# Fitting a nanobody to a death-on-curing toxin

The starting design is a 123-residue nanobody (VHH) that sits against a largely helical face of its target, a bacterial death-on-curing family toxin from a type II toxin-antitoxin system.

Target sequence: MLEIANILTIHERLIHEFGGTLGLRDNELLESAISRPFQTFDSKDLYPTIEEKASAIIESIVTNHPFIDGNKRTGYTLFRLLLLSGGKDIDCSQKEKYKFVISIAERRLDYEEILKWTRGKITPAS

Starting design: EVQLLESGGGEVQPGGSLRLSCAASGFTLKDDFMSWYRQAPGKQREWVSIITSGGMQFYAESVKGRFTISRDNAKNTLYLQMSSLRAEDTAVYYCARVIIEAFGVVIDFTSYWGQGTLVTVKP

Structure prediction before any mutation:
């Protein structure tokens, strides 16, 4: 599904464009974060909808810090790309998006609350 | 000025193949995310595929395994290789440039559209 090499390229682009220190802090945390959305139990997806997959990856990246820097930006970018892969986008203000990402980083939102926010802001990508 | 010009559309039989092209000017295609959308008659535009600046590819479930997005950086051109075409693939296909921008920790995506090329899969 998601490959580490491609995720590292996204992270590098975001650091180069928007600042921060380049580097992977913990490869195993990154592998865990990118595999989580596609995990199965008893041959069934644990995160069957794209909203669930996107919510899982942003939570893991933002809270577990696999990178030295740029975890919030990288996590949010992957969140948006996964939503896009399901034909979805986010419709709300930049201030609301900012508050959302910061709330995840400060552990004020658990997975179910992240998912609830996502579902409340989803729109068809056009 | 940024311009996107799609080509390669046409009529094809079910099970057939087509390759769409999108010639980009006014920017360097390799530095951006690039996307394909389509709009069938009487329906809303829907997303088909995206390729990131680093080459990561995503596909809509309805086209996964049948369509391949790619680019030729030397020609500054985006491609959509379509195979195993079906009647429901009939649509105007649009190329889009996707700009990423930061607002603090938030990365926003902004799309700029081409003019489209018509693909018709005959019954």
């Amino acid at each position: 599904m998601l490959e580490i090499a491609n995720i590292l390229t996204i992270h590098e682009r975001l650091i180069h464009e928007f600042g921060g220190t380049l580097g992977l802090r913990d490869n195993e945390l990154l592998e865990s974060a990118i595999s989580r959305p596609f995990q199965t139990f008893d041959s069934k997806d644990l995160y069957p909808t794209i909203e669930e997959k996107a919510s899982a990856i942003i939570e893991s990246i933002v809270t577990n810090h696999p990178f030295i820097d740029g975890n919030k930006r990288t996590g949010y970018t992957l969140f948006r790309l996964l939503l896009l892969s399901g034909g979805k986008d986010i419709d709300c203000s930049q201030k609301e998006k900012y508050k959302f990402v910061i709330s995840i980083a400060e552990r004020r939102l658990d997975y179910e609350e992240i998912l609830k926010w996502t579902r409340g802001k989803i729109t068809p990508a056009s | 000025e940024v311009q996107l010009l799609e080509s390669g559309g046409g009529e094809v039989q079910p099970g057939g193949s087509l390759r769409l092209s999108c010639a980009a000017s006014g920017f360097t295609l390799k530095d951006d995310f690039m996307s394909w959308y389509r709009q069938a008659p009487g329906k809303q535009r829907e997303w088909v595929s995206i390729i990131t600046s680093g080459g990561m590819q995503f596909y809509a479930e309805s086209v996964k395994g049948r369509f391949t997005i790619s680019r030729d950086n030397a020609k500054n051109t985006l491609y959509l290789q379509m195979s195993s075409l079906r009647a429901e693939d009939t649509a105007v296909y649009y190329c889009a440039r996707v700009i990423i921008e930061a607002f603090g920790v938030v990365i926003d995506f902004t799309s700029y559209w081409g003019q489209g090329t018509l693909v018709t899969v005959k019954p």

Residues are numbered sequentially along each chain, not by an antibody scheme. All structures and changes in binding described here are computed, and none has been checked by measurement.

The binder's CDR3 makes much of the interface. Its hydrophobic side chains lie against target residues including Phe18, Tyr76, Leu81 and Tyr98, while its Asp108 forms salt bridges with the target's Arg80 and Lys97. CDR2 and the nearby framework cover the target's Leu81, Leu84 and Ser85, and CDR1 reaches the target's Arg13.

Each step tries one substitution on the working design, meaning the best design so far.

## Step 1: V105P

The binder's Val105, in CDR3, rests against the target's Lys72, Tyr98, Val101 and Ile102. Is V105P worth making?

Prediction: Probably, yes. A large gain in binding is expected, and V105P enters the working design.

Proline touches the same four residues. Elsewhere, the target's Leu81 trades a contact with the binder's Phe33 for one with Ile50. These small shifts hardly explain the gain, but proline restricts the backbone and may hold the loop in a shape that suits the site.

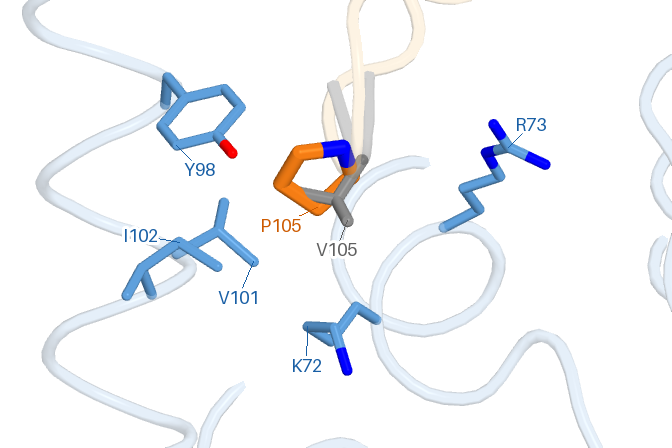
V105P, with the old side chain in gray, the new one in orange, and the target's Lys72, Arg73, Tyr98, Val101 and Ile102 in blue. Throughout, dashed lines are the polar contacts of just the one model drawn; the discussion ignores those that don't recur across predictions.

## Step 2: I50V

In CDR2, the binder's Ile50 lies on the target's Leu81 and Leu84. Does I50V reduce how well the binder holds on?

Prediction: Yes, the modelled hold is reduced, so Ile50 stays.

Valine, one carbon smaller, only grazes the two leucines. This hydrophobic patch seems to need the reach of isoleucine.

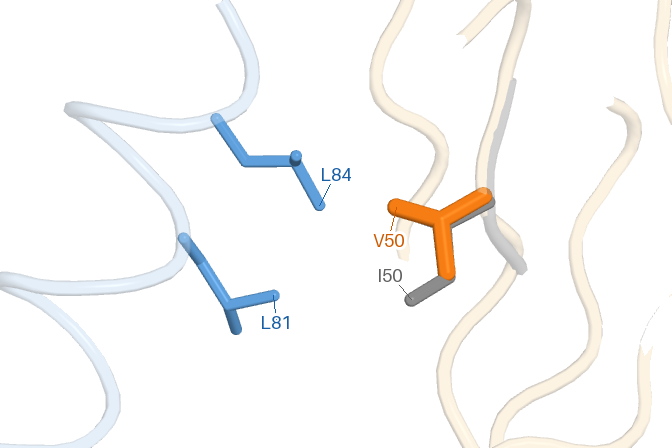
I50V beside the target's Leu81 and Leu84.

## Step 3: F58Y

The binder's Phe58, also in CDR2, contacts the target's Leu2, Leu81 and Ser85. How does F58Y affect the bound state?

Prediction: The computed bound state is strongly destabilised, and Phe58 is kept.

Tyrosine retains Leu81 and Ser85 but loses Leu2. The binder's Ile50 also comes off both its leucines and Trp47 off Ser85, although CDR3 gains contacts with the target's Arg80 and Leu84. The added hydroxyl probably fits poorly in this mostly nonpolar cluster and unsettles its neighbours.

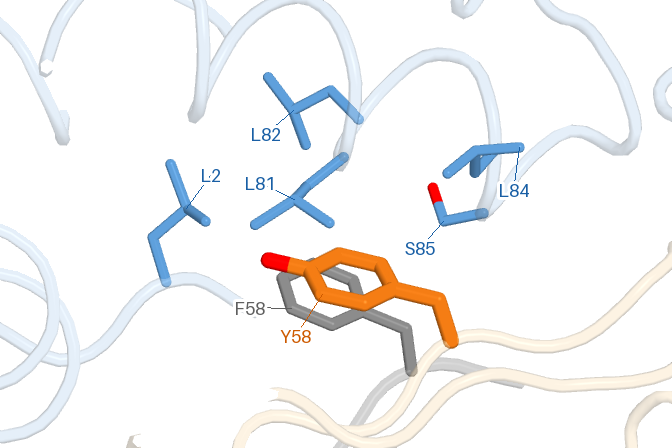
F58Y among the target's Leu2, Leu81, Leu82, Leu84 and Ser85.

## Step 4: G104W

The backbone of the binder's Gly104, in CDR3, forms a hydrogen bond with the target's Arg73. Would G104W be worthwhile?

Prediction: Probably not. Binding is predicted to fall sharply, and the working design is unchanged.

Tryptophan leans on Arg73, but the hydrogen bond disappears, and the target's Val101 now meets the binder's Val106 instead of Pro105. The loop may need a backbone shape that is harder to adopt with a side chain here.

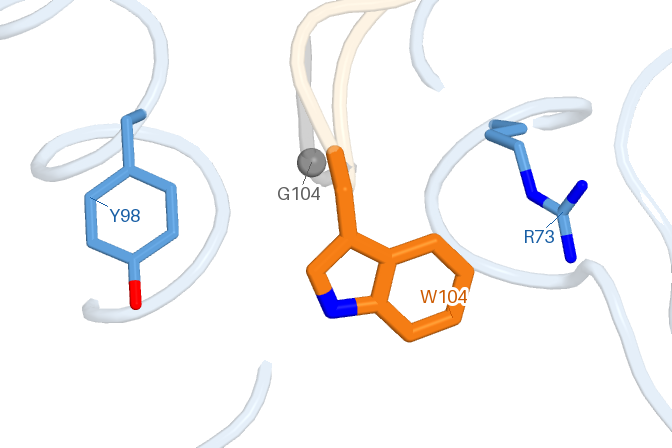
G104W with the target's Arg73 and Tyr98.

## Step 5: G104Y

The binder's Gly104 therefore still has its backbone bond to the target's Arg73. Does G104Y loosen the binder's hold?

Prediction: Yes, the hold is expected to be much weaker. Glycine remains.

Tyrosine also lies against Arg73 at the cost of the hydrogen bond. A few contacts form elsewhere, but the binder's Ile107 leaves the target's Leu14 and Phe18. Aromatic packing appears to be a poor replacement for the arrangement glycine allows.

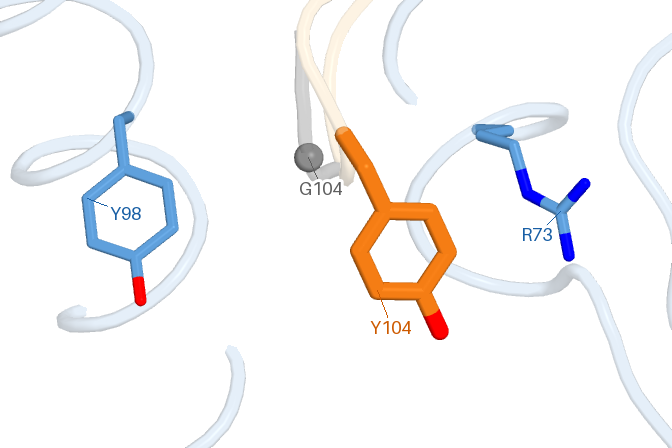
G104Y with the target's Arg73 and Tyr98.

## Step 6: I100L

In the working design, Ile100 of CDR3 touches the target's Arg13 and Phe18. How would you characterise the impact of I100L on the bound state?

Prediction: The modelled bound state is stabilised, and I100L is carried forward alongside V105P.

Leucine keeps Phe18 and gives up Arg13. Meanwhile the binder's Phe33 returns to the target's Leu81, and framework Gln44 gains a hydrogen bond to the target's Ser126. Leucine branches farther from the backbone than isoleucine, which may let the binder settle more comfortably.

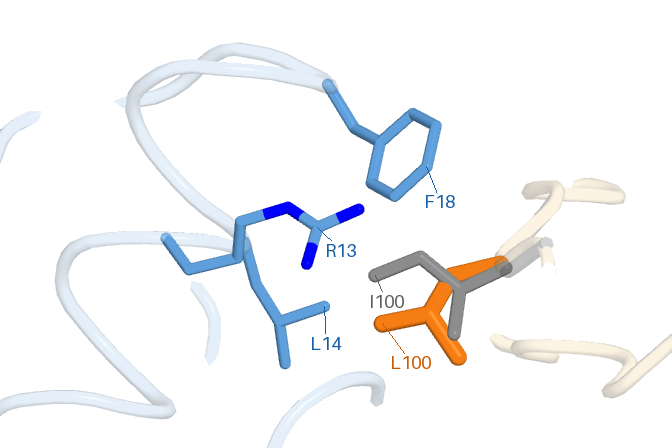
I100L near the target's Arg13, Leu14 and Phe18.

## Step 7: A102D

The binder's Ala102, in CDR3, sits against the target's Phe18. Is there anything to gain from A102D?

Prediction: Probably not, as binding is predicted to fall. Ala102 stays.

Aspartate still touches Phe18 and adds a salt bridge to the target's Arg73. However, the binder's Gly104 loses its bond to that arginine, and the target's Tyr98 passes from the binder's Phe103 to Val106. The new charge may draw Arg73 away from a more useful interaction.

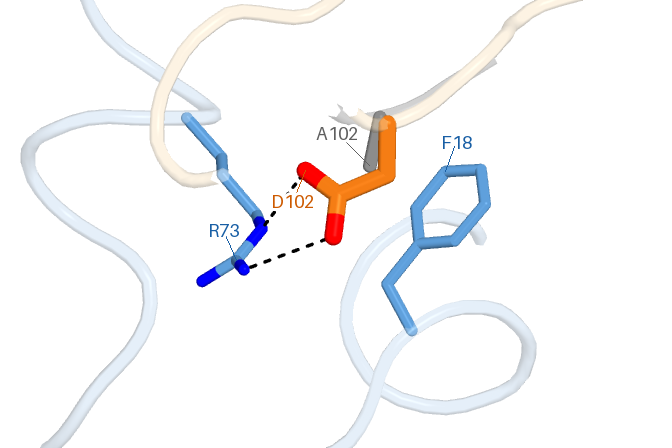
A102D beside the target's Phe18 and Arg73.

## Step 8: G104A

G104A adds just a methyl group to the binder's Gly104, whose backbone bonds to the target's Arg73. Does it weaken the hold?

Prediction: Yes, the computed hold is greatly reduced, and the substitution is dropped.

Alanine loses the hydrogen bond and merely brushes the target's Tyr98. Since so small a group is this costly, the large rings were probably not the whole problem earlier. Glycine's backbone freedom, or the close approach it permits, is the likelier requirement.

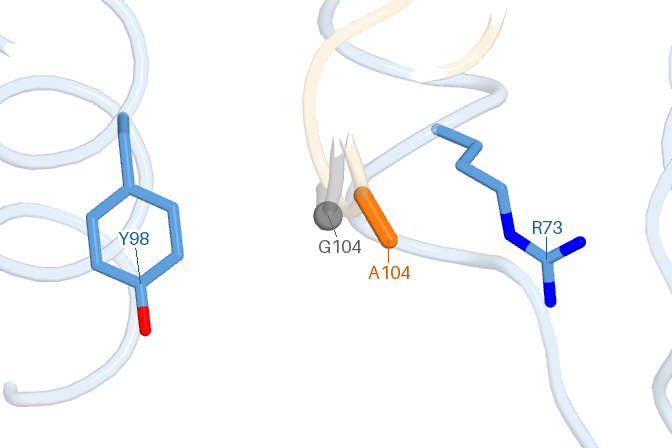
G104A with the target's Arg73 and Tyr98.

## Step 9: F103I

The binder's Phe103, in CDR3, lies against the target's Gln94 and Tyr98. What does F103I do to the bound state?

Prediction: The modelled bound state is essentially unaltered, so the working design keeps Phe103.

Isoleucine holds on to Gln94 but not Tyr98, suggesting that the ring's contact with Tyr98 contributes little.

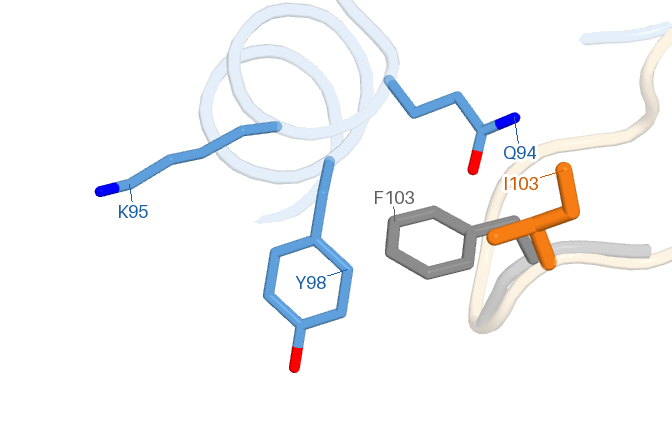
F103I near the target's Gln94, Lys95 and Tyr98.

## Step 10: M56L

In CDR2, the binder's Met56 stretches across the target's Asn6, Ile7 and Ile10. Is M56L worth it?

Prediction: Not for binding, where little change is expected. Met56 stays.

Leucine contacts only Asn6. The contacts do not explain why leaving two isoleucines costs so little.

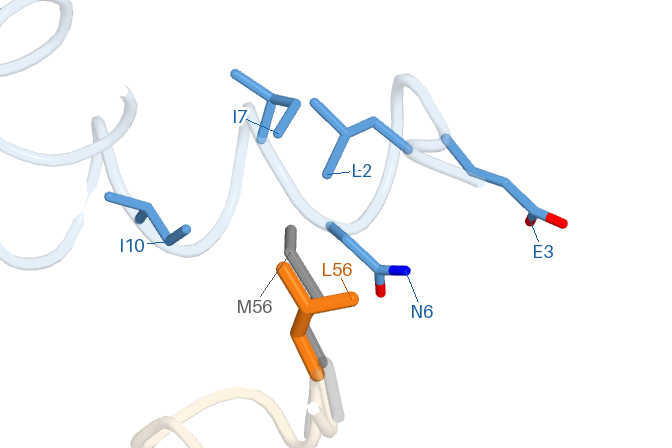
M56L with the target's Leu2, Glu3, Asn6, Ile7 and Ile10.

## Step 11: D31N

The binder's Asp31, in CDR1, makes a backbone hydrogen bond to the target's Arg13. Does D31N reduce the binder's grip?

Prediction: No, the computed grip is about the same, and Asp31 is retained.

Asparagine keeps the bond, as is reasonable for one made by the backbone. Arg13 loses a salt bridge with the binder's Asp32 and gains a hydrogen bond with its Ser53, changes that may roughly cancel.

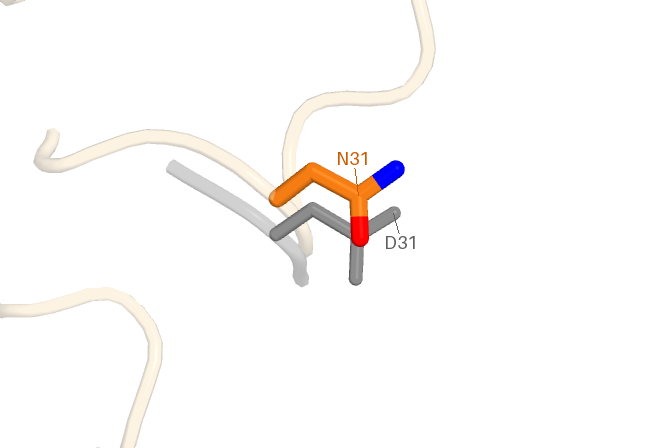
D31N, with no target residue close enough to be drawn.

## Step 12: F103W

F103W enlarges the ring of the binder's Phe103, which touches the target's Gln94 and Tyr98. How does the bound state respond?

Prediction: Its stability is expected to stay about level. Phe103 remains.

Tryptophan contacts only Gln94, and the binder's Asp108 loses its salt bridge to the target's Arg80. With both isoleucine and tryptophan tolerated, this position seems fairly indifferent to the shape of its hydrophobic side chain.

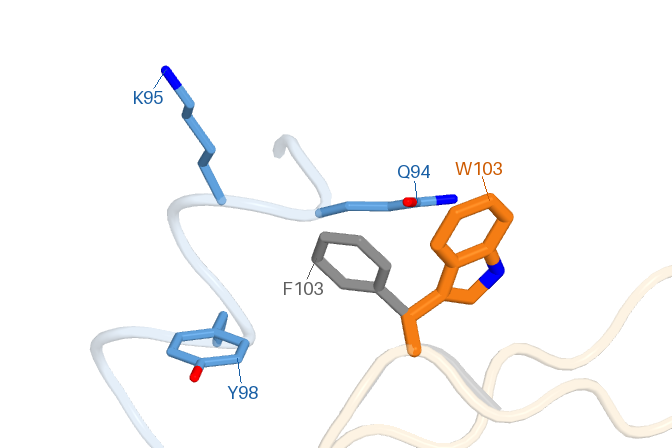
F103W near the target's Gln94, Lys95 and Tyr98.

## Step 13: I107A

The binder's Ile107, in CDR3, nestles against the target's Leu14, Phe18 and Arg73. Would I107A pay off?

Prediction: Probably not. A drop in binding is predicted, and Ile107 is kept.

Alanine reaches only Arg73, and the binder's Asp108 loses its hydrogen bond to the target's Gln94. New contacts appear, including a backbone bond between the binder's Pro105 and Arg73, but they apparently cannot make up for the lost hydrophobic packing.

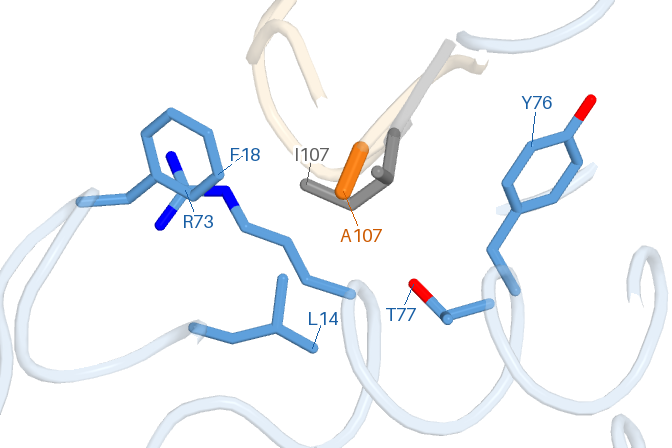
I107A among the target's Leu14, Phe18, Arg73, Tyr76 and Thr77.

## Step 14: G104E

G104E puts a negative charge in place of the binder's Gly104, the backbone partner of the target's Arg73. Does the hold slacken?

Prediction: Yes, the modelled hold is reduced, and glycine stays.

Glutamate forms a salt bridge with Arg73, but the backbone bond goes, as does the contact between the binder's Phe103 and the target's Tyr98. The setback is smaller than with tryptophan, tyrosine or alanine, so charge pairing may repay part of the cost of replacing glycine.

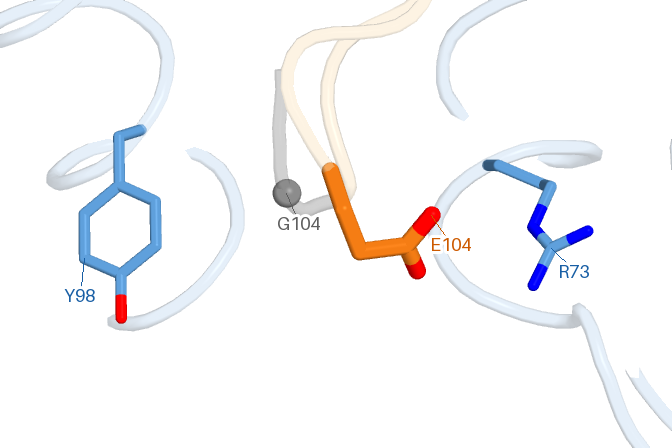
G104E with the target's Arg73 and Tyr98.

## Step 15: F109R

The binder's Phe109, in CDR3, rests on the target's Thr77, Arg80 and Leu81. How would you describe the effect of F109R on the bound state?

Prediction: The computed bound state is severely destabilised. Phe109 is retained.

Arginine finds no lasting contact, and the binder shifts on the target. Its Tyr37 and Gln44 leave the target's Ser126, while its Phe33 and Thr52 move onto the target's Ile10. The phenyl ring probably anchors the pose, and a positive charge would be poorly placed beside Arg80 and the nonpolar Leu81.

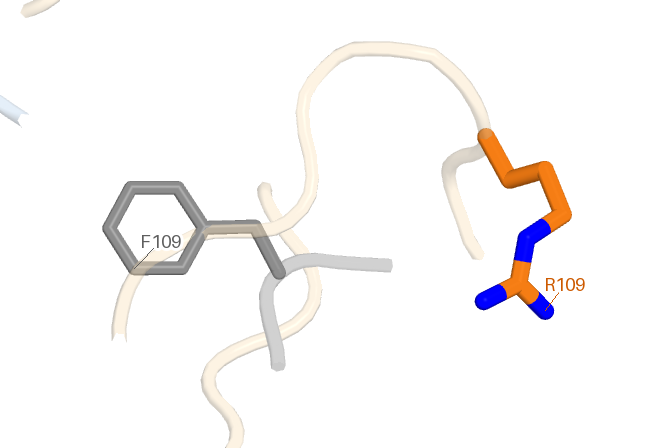
F109R, with the old binder laid onto the new pose and no target residue close enough to be drawn.

## Step 16: E101R

The binder's Glu101, in CDR3, only skims the target's Phe18. Is reversing its charge with E101R worthwhile?

Prediction: Not for binding, since no real change is expected. Glu101 stays.

Arginine makes the same glancing contact. Charge probably matters little at a position so loosely engaged with the target.

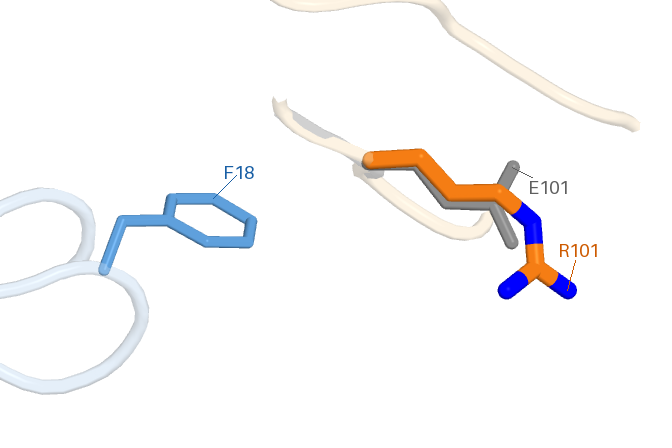
E101R near the target's Phe18.

## Step 17: T52S

In the working design, Thr52 of CDR2 lightly touches the target's Ile10 and Leu81. Does T52S lessen the hold?

Prediction: Yes, a weaker hold is predicted, and Thr52 is kept.

Serine settles against Ile10 and the binder's Val106 gains the target's Tyr98, but framework Gln44 parts from the target's Ser126. The local contacts do not account for the loss. Threonine's methyl group may help set how the binder sits.

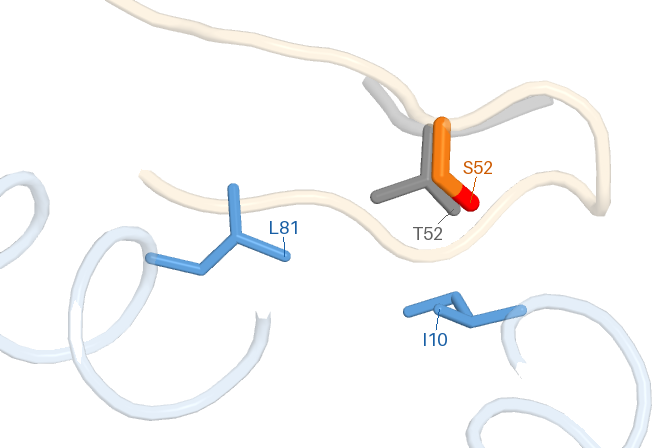
T52S beside the target's Ile10 and Leu81.

## The resulting design

The best design carries V105P+I100L. It is predicted to bind far better than the starting design, and its interface is modelled with confidence.

Final sequence: EVQLLESGGGEVQPGGSLRLSCAASGFTLKDDFMSWYRQAPGKQREWVSIITSGGMQFYAESVKGRFTISRDNAKNTLYLQMSSLRAEDTAVYYCARVILEAFGPVIDFTSYWGQGTLVTVKP

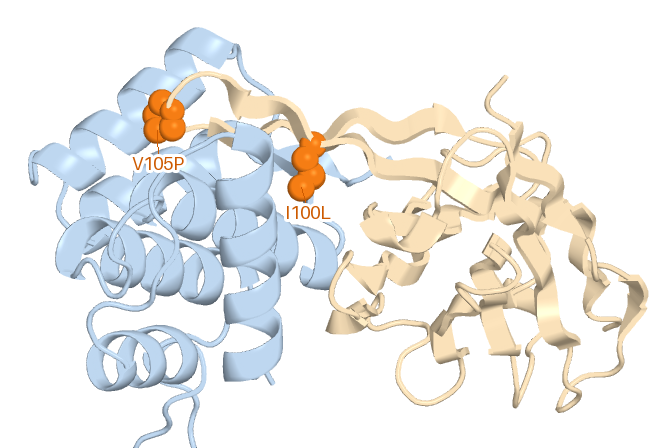
The whole final complex, with the target in pale blue, the binder in pale orange and the side chains of V105P+I100L as orange spheres.

## What this target wants from a binder

The predictions favour a CDR3 with a particular backbone shape and well-placed hydrophobic groups. Proline at binder position 105 suits the target's patch of Lys72, Tyr98, Val101 and Ile102, and glycine at 104 preserves the backbone bond to the target's Arg73. The binder's Leu100, Ala102 and Ile107 gather around the target's Phe18, while its Phe109 appears to anchor the pose at the target's Thr77, Arg80 and Leu81.

In CDR2, the models prefer Ile50 and Phe58 against the target's leucines, along with Thr52, and even close relatives of these residues fare worse. Binder positions 31, 56, 101 and 103 tolerate the substitutions tried, though without predicted gain.

The predictions argue against adding a side chain at 104, trimming 50, 52 or 107, adding a hydroxyl at 58, or putting a positive charge at 109. They also disfavour acidic residues at 102 or 104, where a new salt bridge to the target's Arg73 comes at the expense of the backbone hydrogen bond.